# A nanobody against a Roseobacteraceae Hpt domain

The target is an Hpt (histidine phosphotransfer) domain-containing protein from Roseobacteraceae, and the sequence may represent just one domain of it.

Target sequence: MCRQISRSPLQRLLVAIGGGRDDLDELRSEYLSMAPELVQRLIGAHARGDLETLRITAHELKYNARDFGAEDLADLCEALERRARQGADIDRGELDKIAAAEENARVLLARLDLSDV

The site is almost entirely helical. Its acidic residues include Asp23, Glu26, Glu30, Glu60 and Asp67, interspersed with hydrophobic ones such as Ile17, Leu27, Met34 and Phe68, and with Arg12, His59 and Tyr63. The binder is a 113-residue nanobody.

Starting nanobody sequence: DVQLVESGGGLVQPGGSLRLSCAASESIANILVLAWYRQGPGEQRELVAVIFSSGSTNYADSVKGRFTISRDNAKNMVYLLMSNLRPEDTAVYYCNRGADDPWGQGTQVTVSS

A model of the two together, with the target as the first chain:
């Protein structure tokens, strides 16, 4: 079953930015560009053992994903952020799950008709 | 959560200027949306200005041409430069990032003769 983008966060975001769907579309374009870059930053930070960059990047992706209703991605980022804060050993599989969730959310968000928000 | 602390409010005469500051507890470089809101006496909180991570901005019609939002990612600061202030701009001003974040204490702006 295909995961869906939660509409409630998008509706709240639309209200927060003044109700303009053109502005929401611009914001979506910003997210779609930024999210894959943040995933690559997570992968690089993990390869370097840079837990601080890993934590900060997971934090940023979590909040942006949540704003756009990508709740599964946000939850995975929250777990990664927590483990990094605790100094936990983080395996590559956890990052692979995040990368897959980001790609899925990206496809769904790109196809979402914003008039339905 | 990112903490955002507002400052820079005060008493100013009509036609005057103020710069509000919003200090973030964490990096804002990849926060997609940062915005200023205001709440006047007995009114609902309303959007004043929004700035996107791209640098694009949008403004409430009531403040266009008078207010400028900006961000300084290196300092983790968001600013609202207010010019040609009017009594109806009197409000508590709040800085926030998009949906669901808690509101801070705000900073009072009073425009009065």
């Amino acid at each position: 079953m295909c995961r869906q983008i939660s509409r409630s966060p998008l509706q709240r975001l639309l209200v927060a930015i003044g109700g303009g769907r053109d502005d929401l579309d611009e914001l979506r374009s910003e997210y779609l560009s930024m999210a894959p870059e943040l995933v690559q930053r997570l992968i690089g930070a993990h390869a370097r053992g840079d837990l601080e960059t890993l934590r900060i990047t997971a934090h940023e992706l979590k909040y942006n994903a949540r704003d756009f209703g990508a709740e599964d991605l946000a939850d995975l980022c929250e777990a990664l952020e927590r483990r990094a804060r605790q100094g936990a050993d983080i395996d590559r599989g956890e990052l692979d799950k995040i990368a897959a969730a980001e790609e899925n959310a990206r496809v769904l968000l790109a196809r979402l008709d914003l008039s339905d928000v | 959560d990112v903490q955002l602390v507002e400052s820079g409010g005060g008493l100013v005469q009509p036609g005057g200027s103020l710069r509000l500051s919003c200090a973030a507890s964490e990096s804002i470089a990849n926060i997609l949306v940062l915005a200023w809101y205001r709440q006047g006496p007995g009114e609902q909180r309303e959007l004043v200005a929004v700035i996107f991570s791209s640098g694009s901005t949008n403004y409430a019609d009531s403040v266009k041409g008078r207010f400028t939002i900006s961000r300084d990612n290196a300092k983790n600061m968001v600013y609202l430069l207010m010019s040609n202030l009017r009594p109806e701009d009197t409000a508590v001003y709040y800085c926030n990032r998009g949906a669901d974040d808690p509101w801070g204490q705000g900073t009072q702006v009073t425009v009065s003769s």

None of these binders has been made or assayed, so all structures and binding effects are predictions. Numbering is sequential along each chain and follows no antibody scheme. Every substitution is in the nanobody, and each step is built on and compared with the current lead, initially the starting design.

## Step 1: p.Ser54Gly

With p.Ser54Gly in CDR2, the nanobody is predicted to bind worse. Ser54 hydrogen-bonds to target Glu30, and glycine has no hydroxyl to offer a carboxylate. That loss is a plausible cause, though the variant cannot be placed reliably on the target.

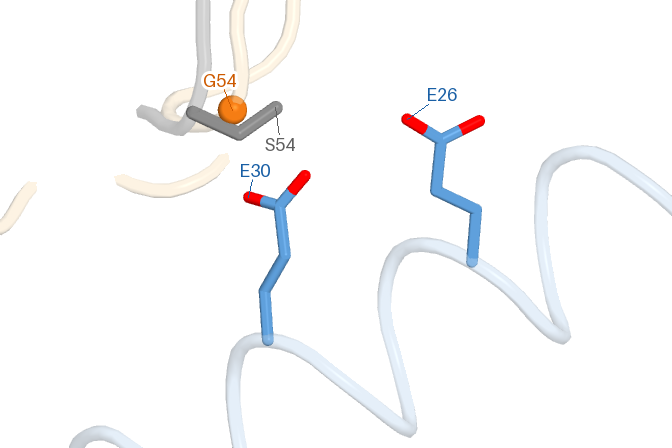
The p.Ser54Gly substitution near target Glu26 and Glu30, with the old side chain gray, the new one orange and target residues blue, as in all close-ups. Here and below, any dashes link polar atoms that lie close in one sampled model; a bond that most other predictions lack is treated as absent in the text.

## Step 2: p.Ser53Gly

The neighboring substitution, p.Ser53Gly, is predicted to bind far better. Ser53 only grazes target Glu30, whereas Gly53 hydrogen-bonds to it through the backbone. Nanobody Ser54 adds its own backbone bond to Glu30, and Val33 gains packing against target Ile17. Glycine probably lets the loop turn its amides toward the carboxylate. This variant becomes the current lead.

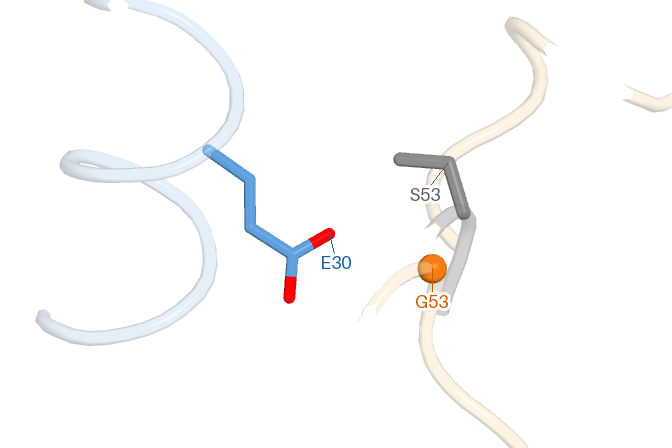
The p.Ser53Gly substitution with target Glu30.

## Step 3: p.Ser56Thr and p.Gly98Leu

Together, p.Ser56Thr in CDR2 and p.Gly98Leu in CDR3 are predicted to bind worse. Threonine preserves serine's hydrogen bond to target Glu26. Gly98 hardly meets target Ala16, while leucine lies against Leu13 and Asp67. Elsewhere, nanobody Val33 leaves target Ile17, and Ser54 loses a bond to target Glu26. The added bulk may shift the binder, but neither substitution can be singled out.

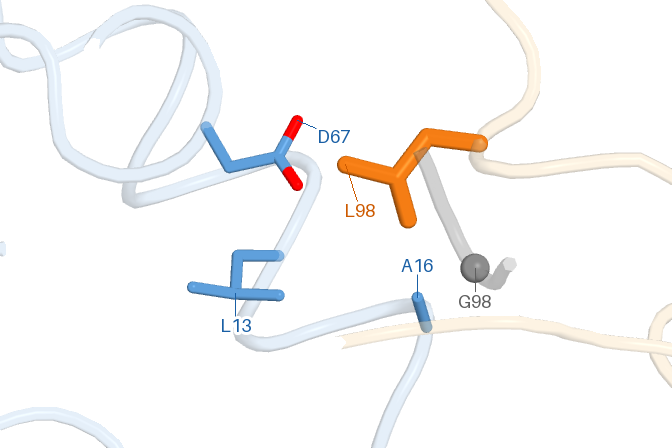
The p.Gly98Leu substitution with target Leu13, Ala16 and Asp67.

## Step 4: p.Ile31Val

Shortening a CDR1 side chain with p.Ile31Val gives a nanobody that is predicted to bind better. Neither residue makes lasting contact with the target, so the contacts do not explain the gain. Val31 joins Gly53 in the current lead.

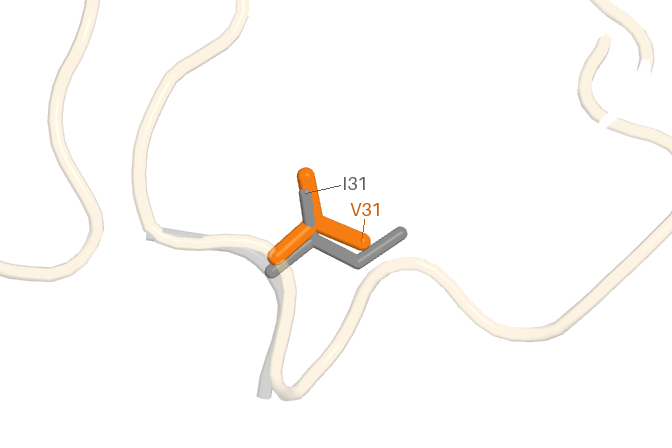
The p.Ile31Val substitution, with no target residue close enough to draw.

## Step 5: p.Ala99Pro

The CDR3 variant p.Ala99Pro is predicted to bind worse. Alanine rests against target Arg12, whereas proline rests against Ala16, and the hydrogen bond from nanobody Glu26 to target His59 disappears. The ring may nudge the binder out of position in this background.

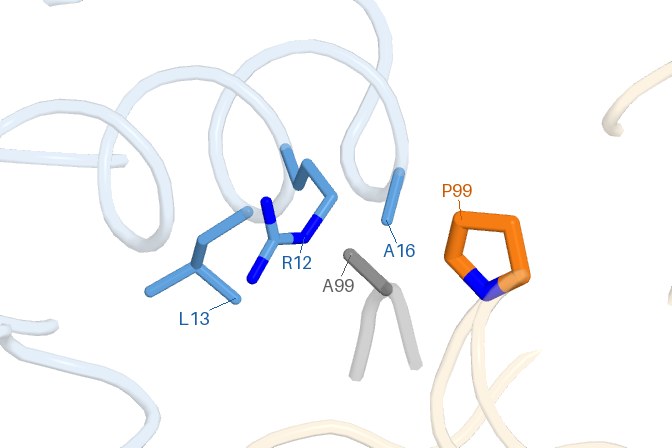
The p.Ala99Pro substitution with target Arg12, Leu13 and Ala16.

## Step 6: p.Phe52Thr

After p.Phe52Thr in CDR2, the design is predicted to bind far worse. The phenyl ring spans target Ile17, Asp23 and Leu27. Threonine keeps only Leu27 of these and hydrogen-bonds to Glu30.

The wider interface rearranges. Nanobody Val2, Glu26 and Val33 gain contacts with target His59, Arg55 and Leu13, respectively, and nanobody Asp100 moves away from the like-charged target Asp67. However, Tyr37 loses its hydrogen bond to the target's Ala16 backbone, and Ser54 its bond to target Glu26. The gains apparently cannot replace a broad nonpolar face.

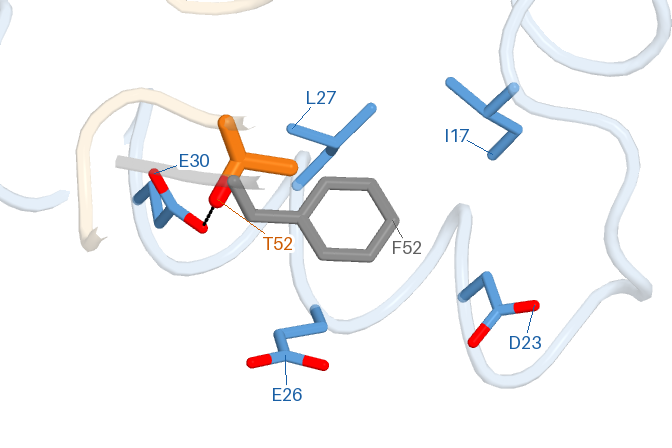
The p.Phe52Thr substitution with target Ile17, Asp23, Glu26, Leu27 and Glu30.

## Step 7: p.Phe52Arg

A positive charge at the same position, p.Phe52Arg, is also predicted to bind far worse. Arginine forms salt bridges with target Asp23 and Glu26 and packs against Glu26 and Leu27, but gives up Ile17. Nanobody Ser54 and Ser56 lose their bonds to target Glu26, and Asn58 its bond to Asp23. Arginine seems to compete for carboxylates that its neighbors already serve.

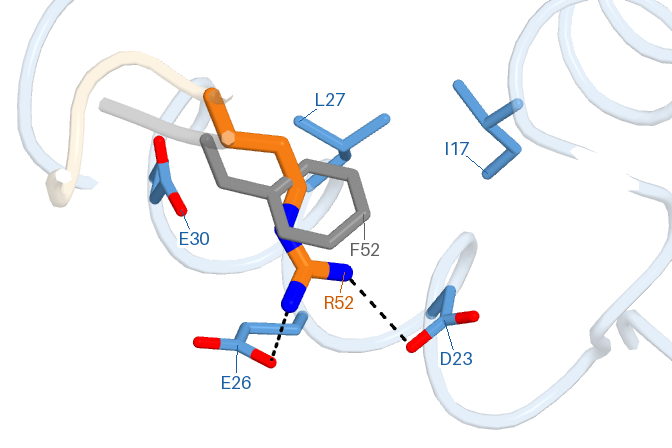
The p.Phe52Arg substitution with target Ile17, Asp23, Glu26, Leu27 and Glu30.

## Step 8: p.Leu32Ile

The isomeric swap p.Leu32Ile in CDR1 is predicted to bind far worse. Leucine nestles among target Glu30, Tyr31, Met34 and Phe68, while the variant has no dependable binding geometry. Isoleucine is similarly hydrophobic but branches nearer the backbone, which suggests that shape matters here.

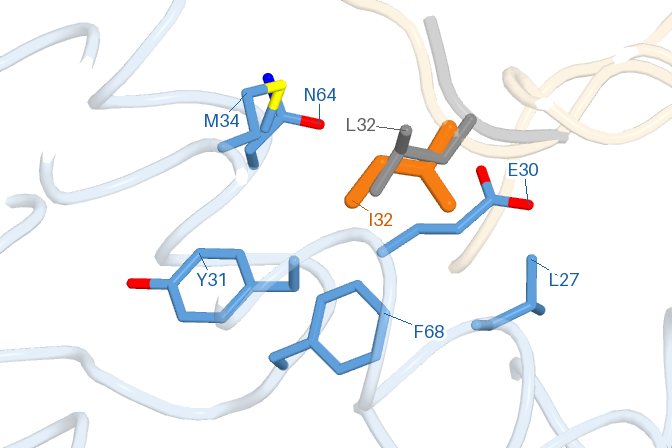
The p.Leu32Ile substitution with target Leu27, Glu30, Tyr31, Met34, Asn64 and Phe68.

## Step 9: p.Ser56Asn

With p.Ser56Asn, the nanobody is predicted to bind about as well as the current lead. The amide takes over serine's hydrogen bond to target Glu26 and also packs against that residue. Either donor seems adequate, and the lead keeps serine.

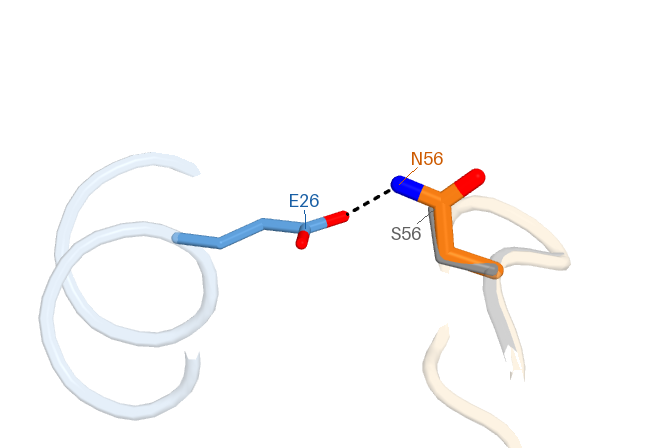
The p.Ser56Asn substitution with target Glu26.

## Step 10: p.Ser56Leu

The p.Ser56Leu variant is predicted to bind far worse. Its placement is uncertain, but a leucine side chain cannot reproduce serine's hydrogen bond to target Glu26. Nonpolar bulk beside a carboxylate probably hinders its hydration without supplying a partner.

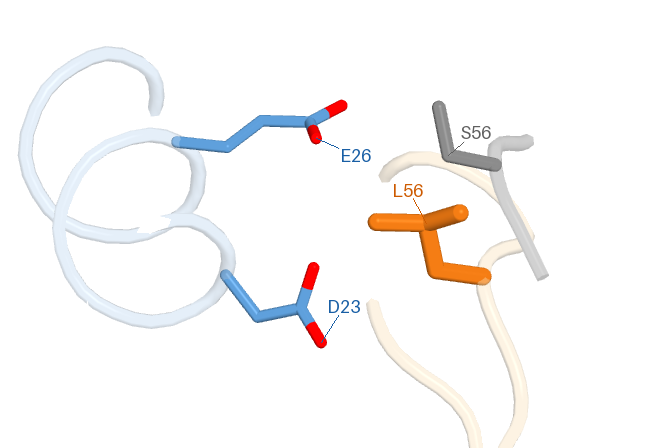
The p.Ser56Leu substitution with target Asp23 and Glu26.

## Step 11: p.Leu32Ile and p.Phe52Tyr

Combining p.Leu32Ile with p.Phe52Tyr yields a design that is predicted to bind far worse. No trustworthy complex emerges to show what becomes of the packing around either position. Because p.Leu32Ile alone is similarly damaging, the result says little about tyrosine's extra hydroxyl.

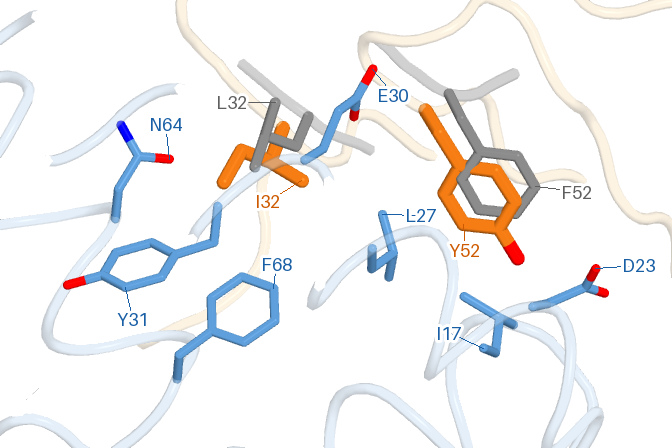
The p.Leu32Ile and p.Phe52Tyr substitutions with target Ile17, Asp23, Leu27, Glu30, Tyr31, Asn64 and Phe68.

## Step 12: p.Ser54Tyr and p.Asn58Phe

The CDR2 pair p.Ser54Tyr and p.Asn58Phe is predicted to bind far worse. In the current lead, Ser54 hydrogen-bonds to target Glu26 and Glu30, and Asn58 to Asp23. Large rings may crowd these acids and displace their partners, but the variant's orientation is unresolved and the two effects cannot be separated.

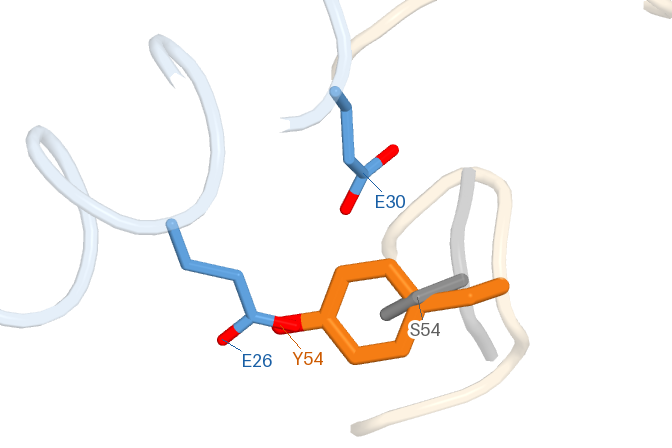
The p.Ser54Tyr substitution with target Glu26 and Glu30, with the variant laid onto the earlier design's pose.

## Step 13: p.Gly53Pro

With p.Gly53Pro, the nanobody is predicted to bind far worse. Proline packs against target Glu30 but has no amide hydrogen to donate, and the backbone bonds from positions 53 and 54 to that residue both vanish. Nanobody Val33 gains contact with target Leu13, apparently to little effect. This supports the inference that glycine helps by presenting the backbone to Glu30.

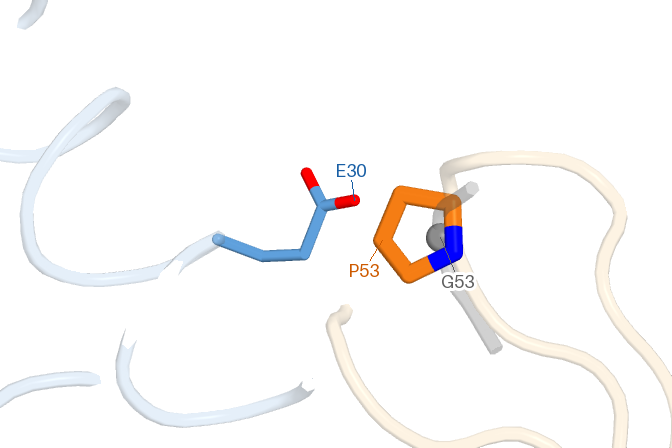
The p.Gly53Pro substitution with target Glu30.

## Step 14: p.Ser56Thr and p.Asp101Ala

A design carrying p.Ser56Thr and, in CDR3, p.Asp101Ala is predicted to bind better. Thr56 retains the hydrogen bond to target Glu26. Asp101 just brushes target Tyr63, and alanine makes no persistent contact. Nanobody Phe52 gains packing against target Glu26, and Ser54 against Glu30.

A snugger CDR2 may help, as may shedding negative charge near an acidic surface. Neither substitution is tried alone, so the credit belongs to the pair, and both enter the current lead.

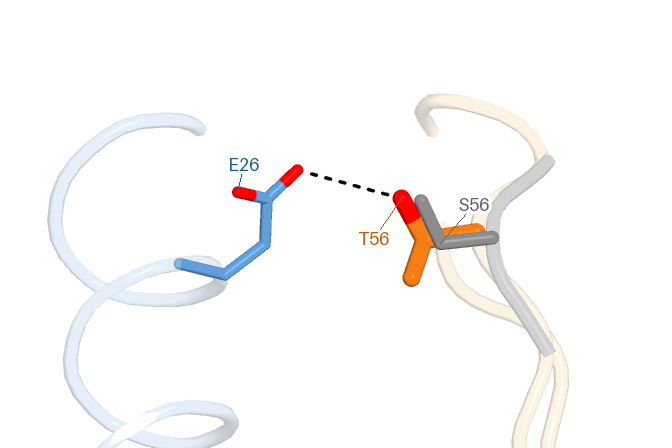
The p.Ser56Thr substitution with target Glu26.

## Step 15: p.Glu26Gln and p.Val33Ala

In CDR1, p.Glu26Gln with p.Val33Ala is predicted to bind worse. Glutamine keeps the hydrogen bond to target His59 but loses glutamate's packing against it. Alanine still touches target Leu27 but no longer reaches Ile17. Thinner packing at either position could be responsible.

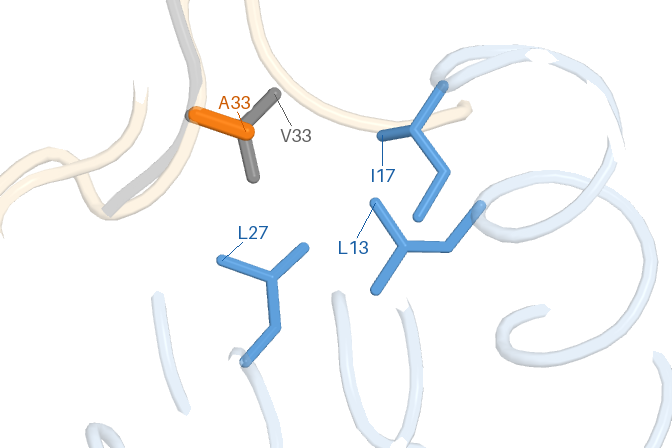
The p.Val33Ala substitution with target Leu13, Ile17 and Leu27.

## Step 16: p.Ala99Pro

On the updated lead, p.Ala99Pro is predicted to bind about the same. Alanine now lies against target Arg12 and Leu13, and proline keeps both while adding Ala16. Unlike in step 5, no loss appears elsewhere, so the effect seems to depend on background. The lead retains alanine.

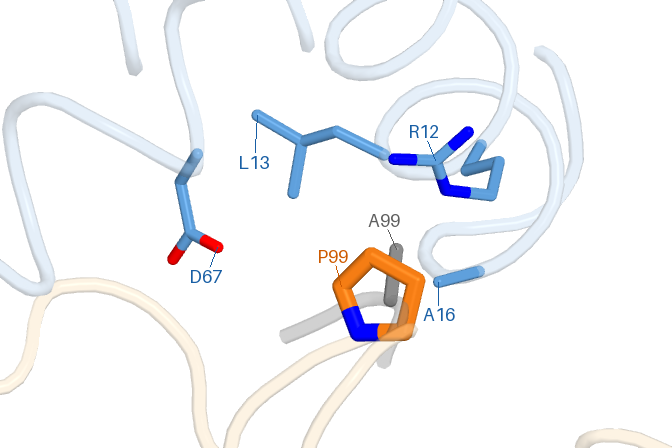
The p.Ala99Pro substitution with target Arg12, Leu13, Ala16 and Asp67.

## Step 17: p.Glu26Asp and p.Leu32Asn

Paired in CDR1, p.Glu26Asp and p.Leu32Asn are predicted to bind far worse. The variant settles into no convincing arrangement. The shorter aspartate may fall short of target His59, and asparagine brings a polar amide to leucine's place beside target Tyr31, Met34 and Phe68. Their separate costs are unknown.

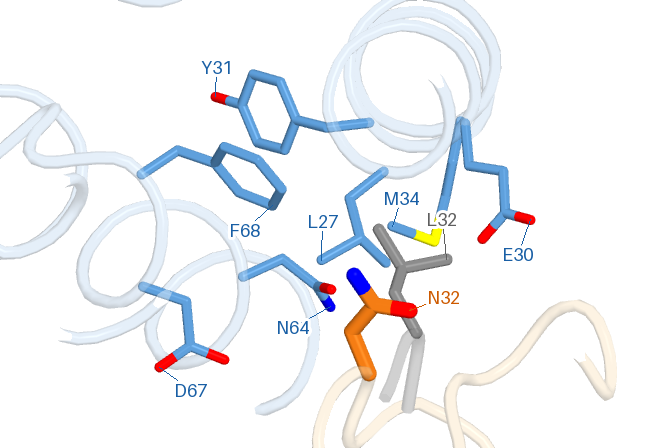
The p.Leu32Asn substitution with target Leu27, Glu30, Tyr31, Met34, Asn64, Asp67 and Phe68.

## Step 18: p.Val31Ser

The p.Val31Ser variant is predicted to bind worse. Neither residue consistently touches the target, so contacts again offer no explanation. Valine may support CDR1 from within better than either the larger isoleucine or the polar serine.

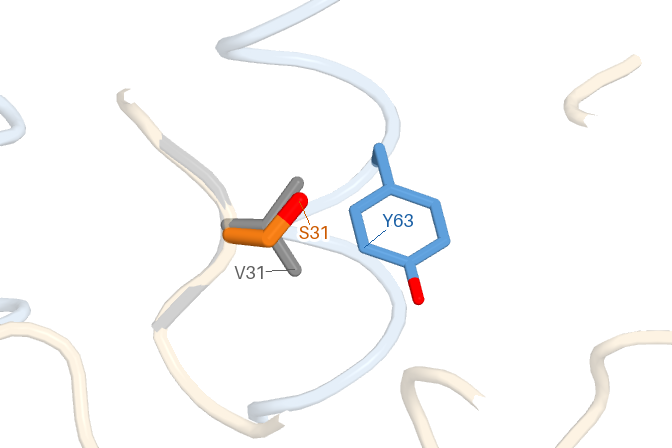
The p.Val31Ser substitution with target Tyr63.

## What the target wants from a binder

The best design is the lead from step 14, carrying p.Ile31Val, p.Ser53Gly, p.Ser56Thr and p.Asp101Ala. It is predicted to bind far better than the starting nanobody, and its interface is modelled with confidence.

Final nanobody sequence: DVQLVESGGGLVQPGGSLRLSCAASESIANVLVLAWYRQGPGEQRELVAVIFGSGTTNYADSVKGRFTISRDNAKNMVYLLMSNLRPEDTAVYYCNRGADAPWGQGTQVTVSS

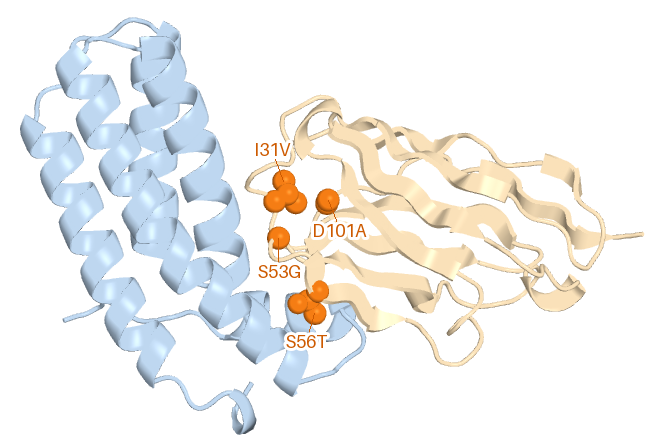
The final complex, with the target pale blue, the nanobody pale orange and side chains that differ from the start as orange spheres.

The predictions favor well-fitted hydrophobic side chains: nanobody Leu32 against target Tyr31, Met34 and Phe68, and Phe52, with Val33 nearby, against Leu27. Around target Asp23, Glu26 and Glu30, they favor small, neutral hydrogen-bond donors in CDR2: the backbone of Gly53, Ser54, threonine, serine or asparagine at 56, and Asn58. Valine is preferred at nanobody position 31, and Ala101 is supported only together with Thr56.

Other contacts complete the modelled interface. Nanobody Glu26 bonds to target His59, Asn30 to Glu60 and Asn64, Arg97 to Tyr63, and Asp100 forms a salt bridge with Arg12. Framework Tyr37 and Leu47 meet target Ala16 and Ile17. Of these, only nanobody Glu26 is varied, and never alone.

The predictions disfavor isoleucine at 32, threonine or arginine at 52, proline at 53, glycine at 54, and nonpolar bulk in place of the CDR2 donors. Even new salt bridges can accompany worse predicted binding when existing packing and hydrogen bonds are lost.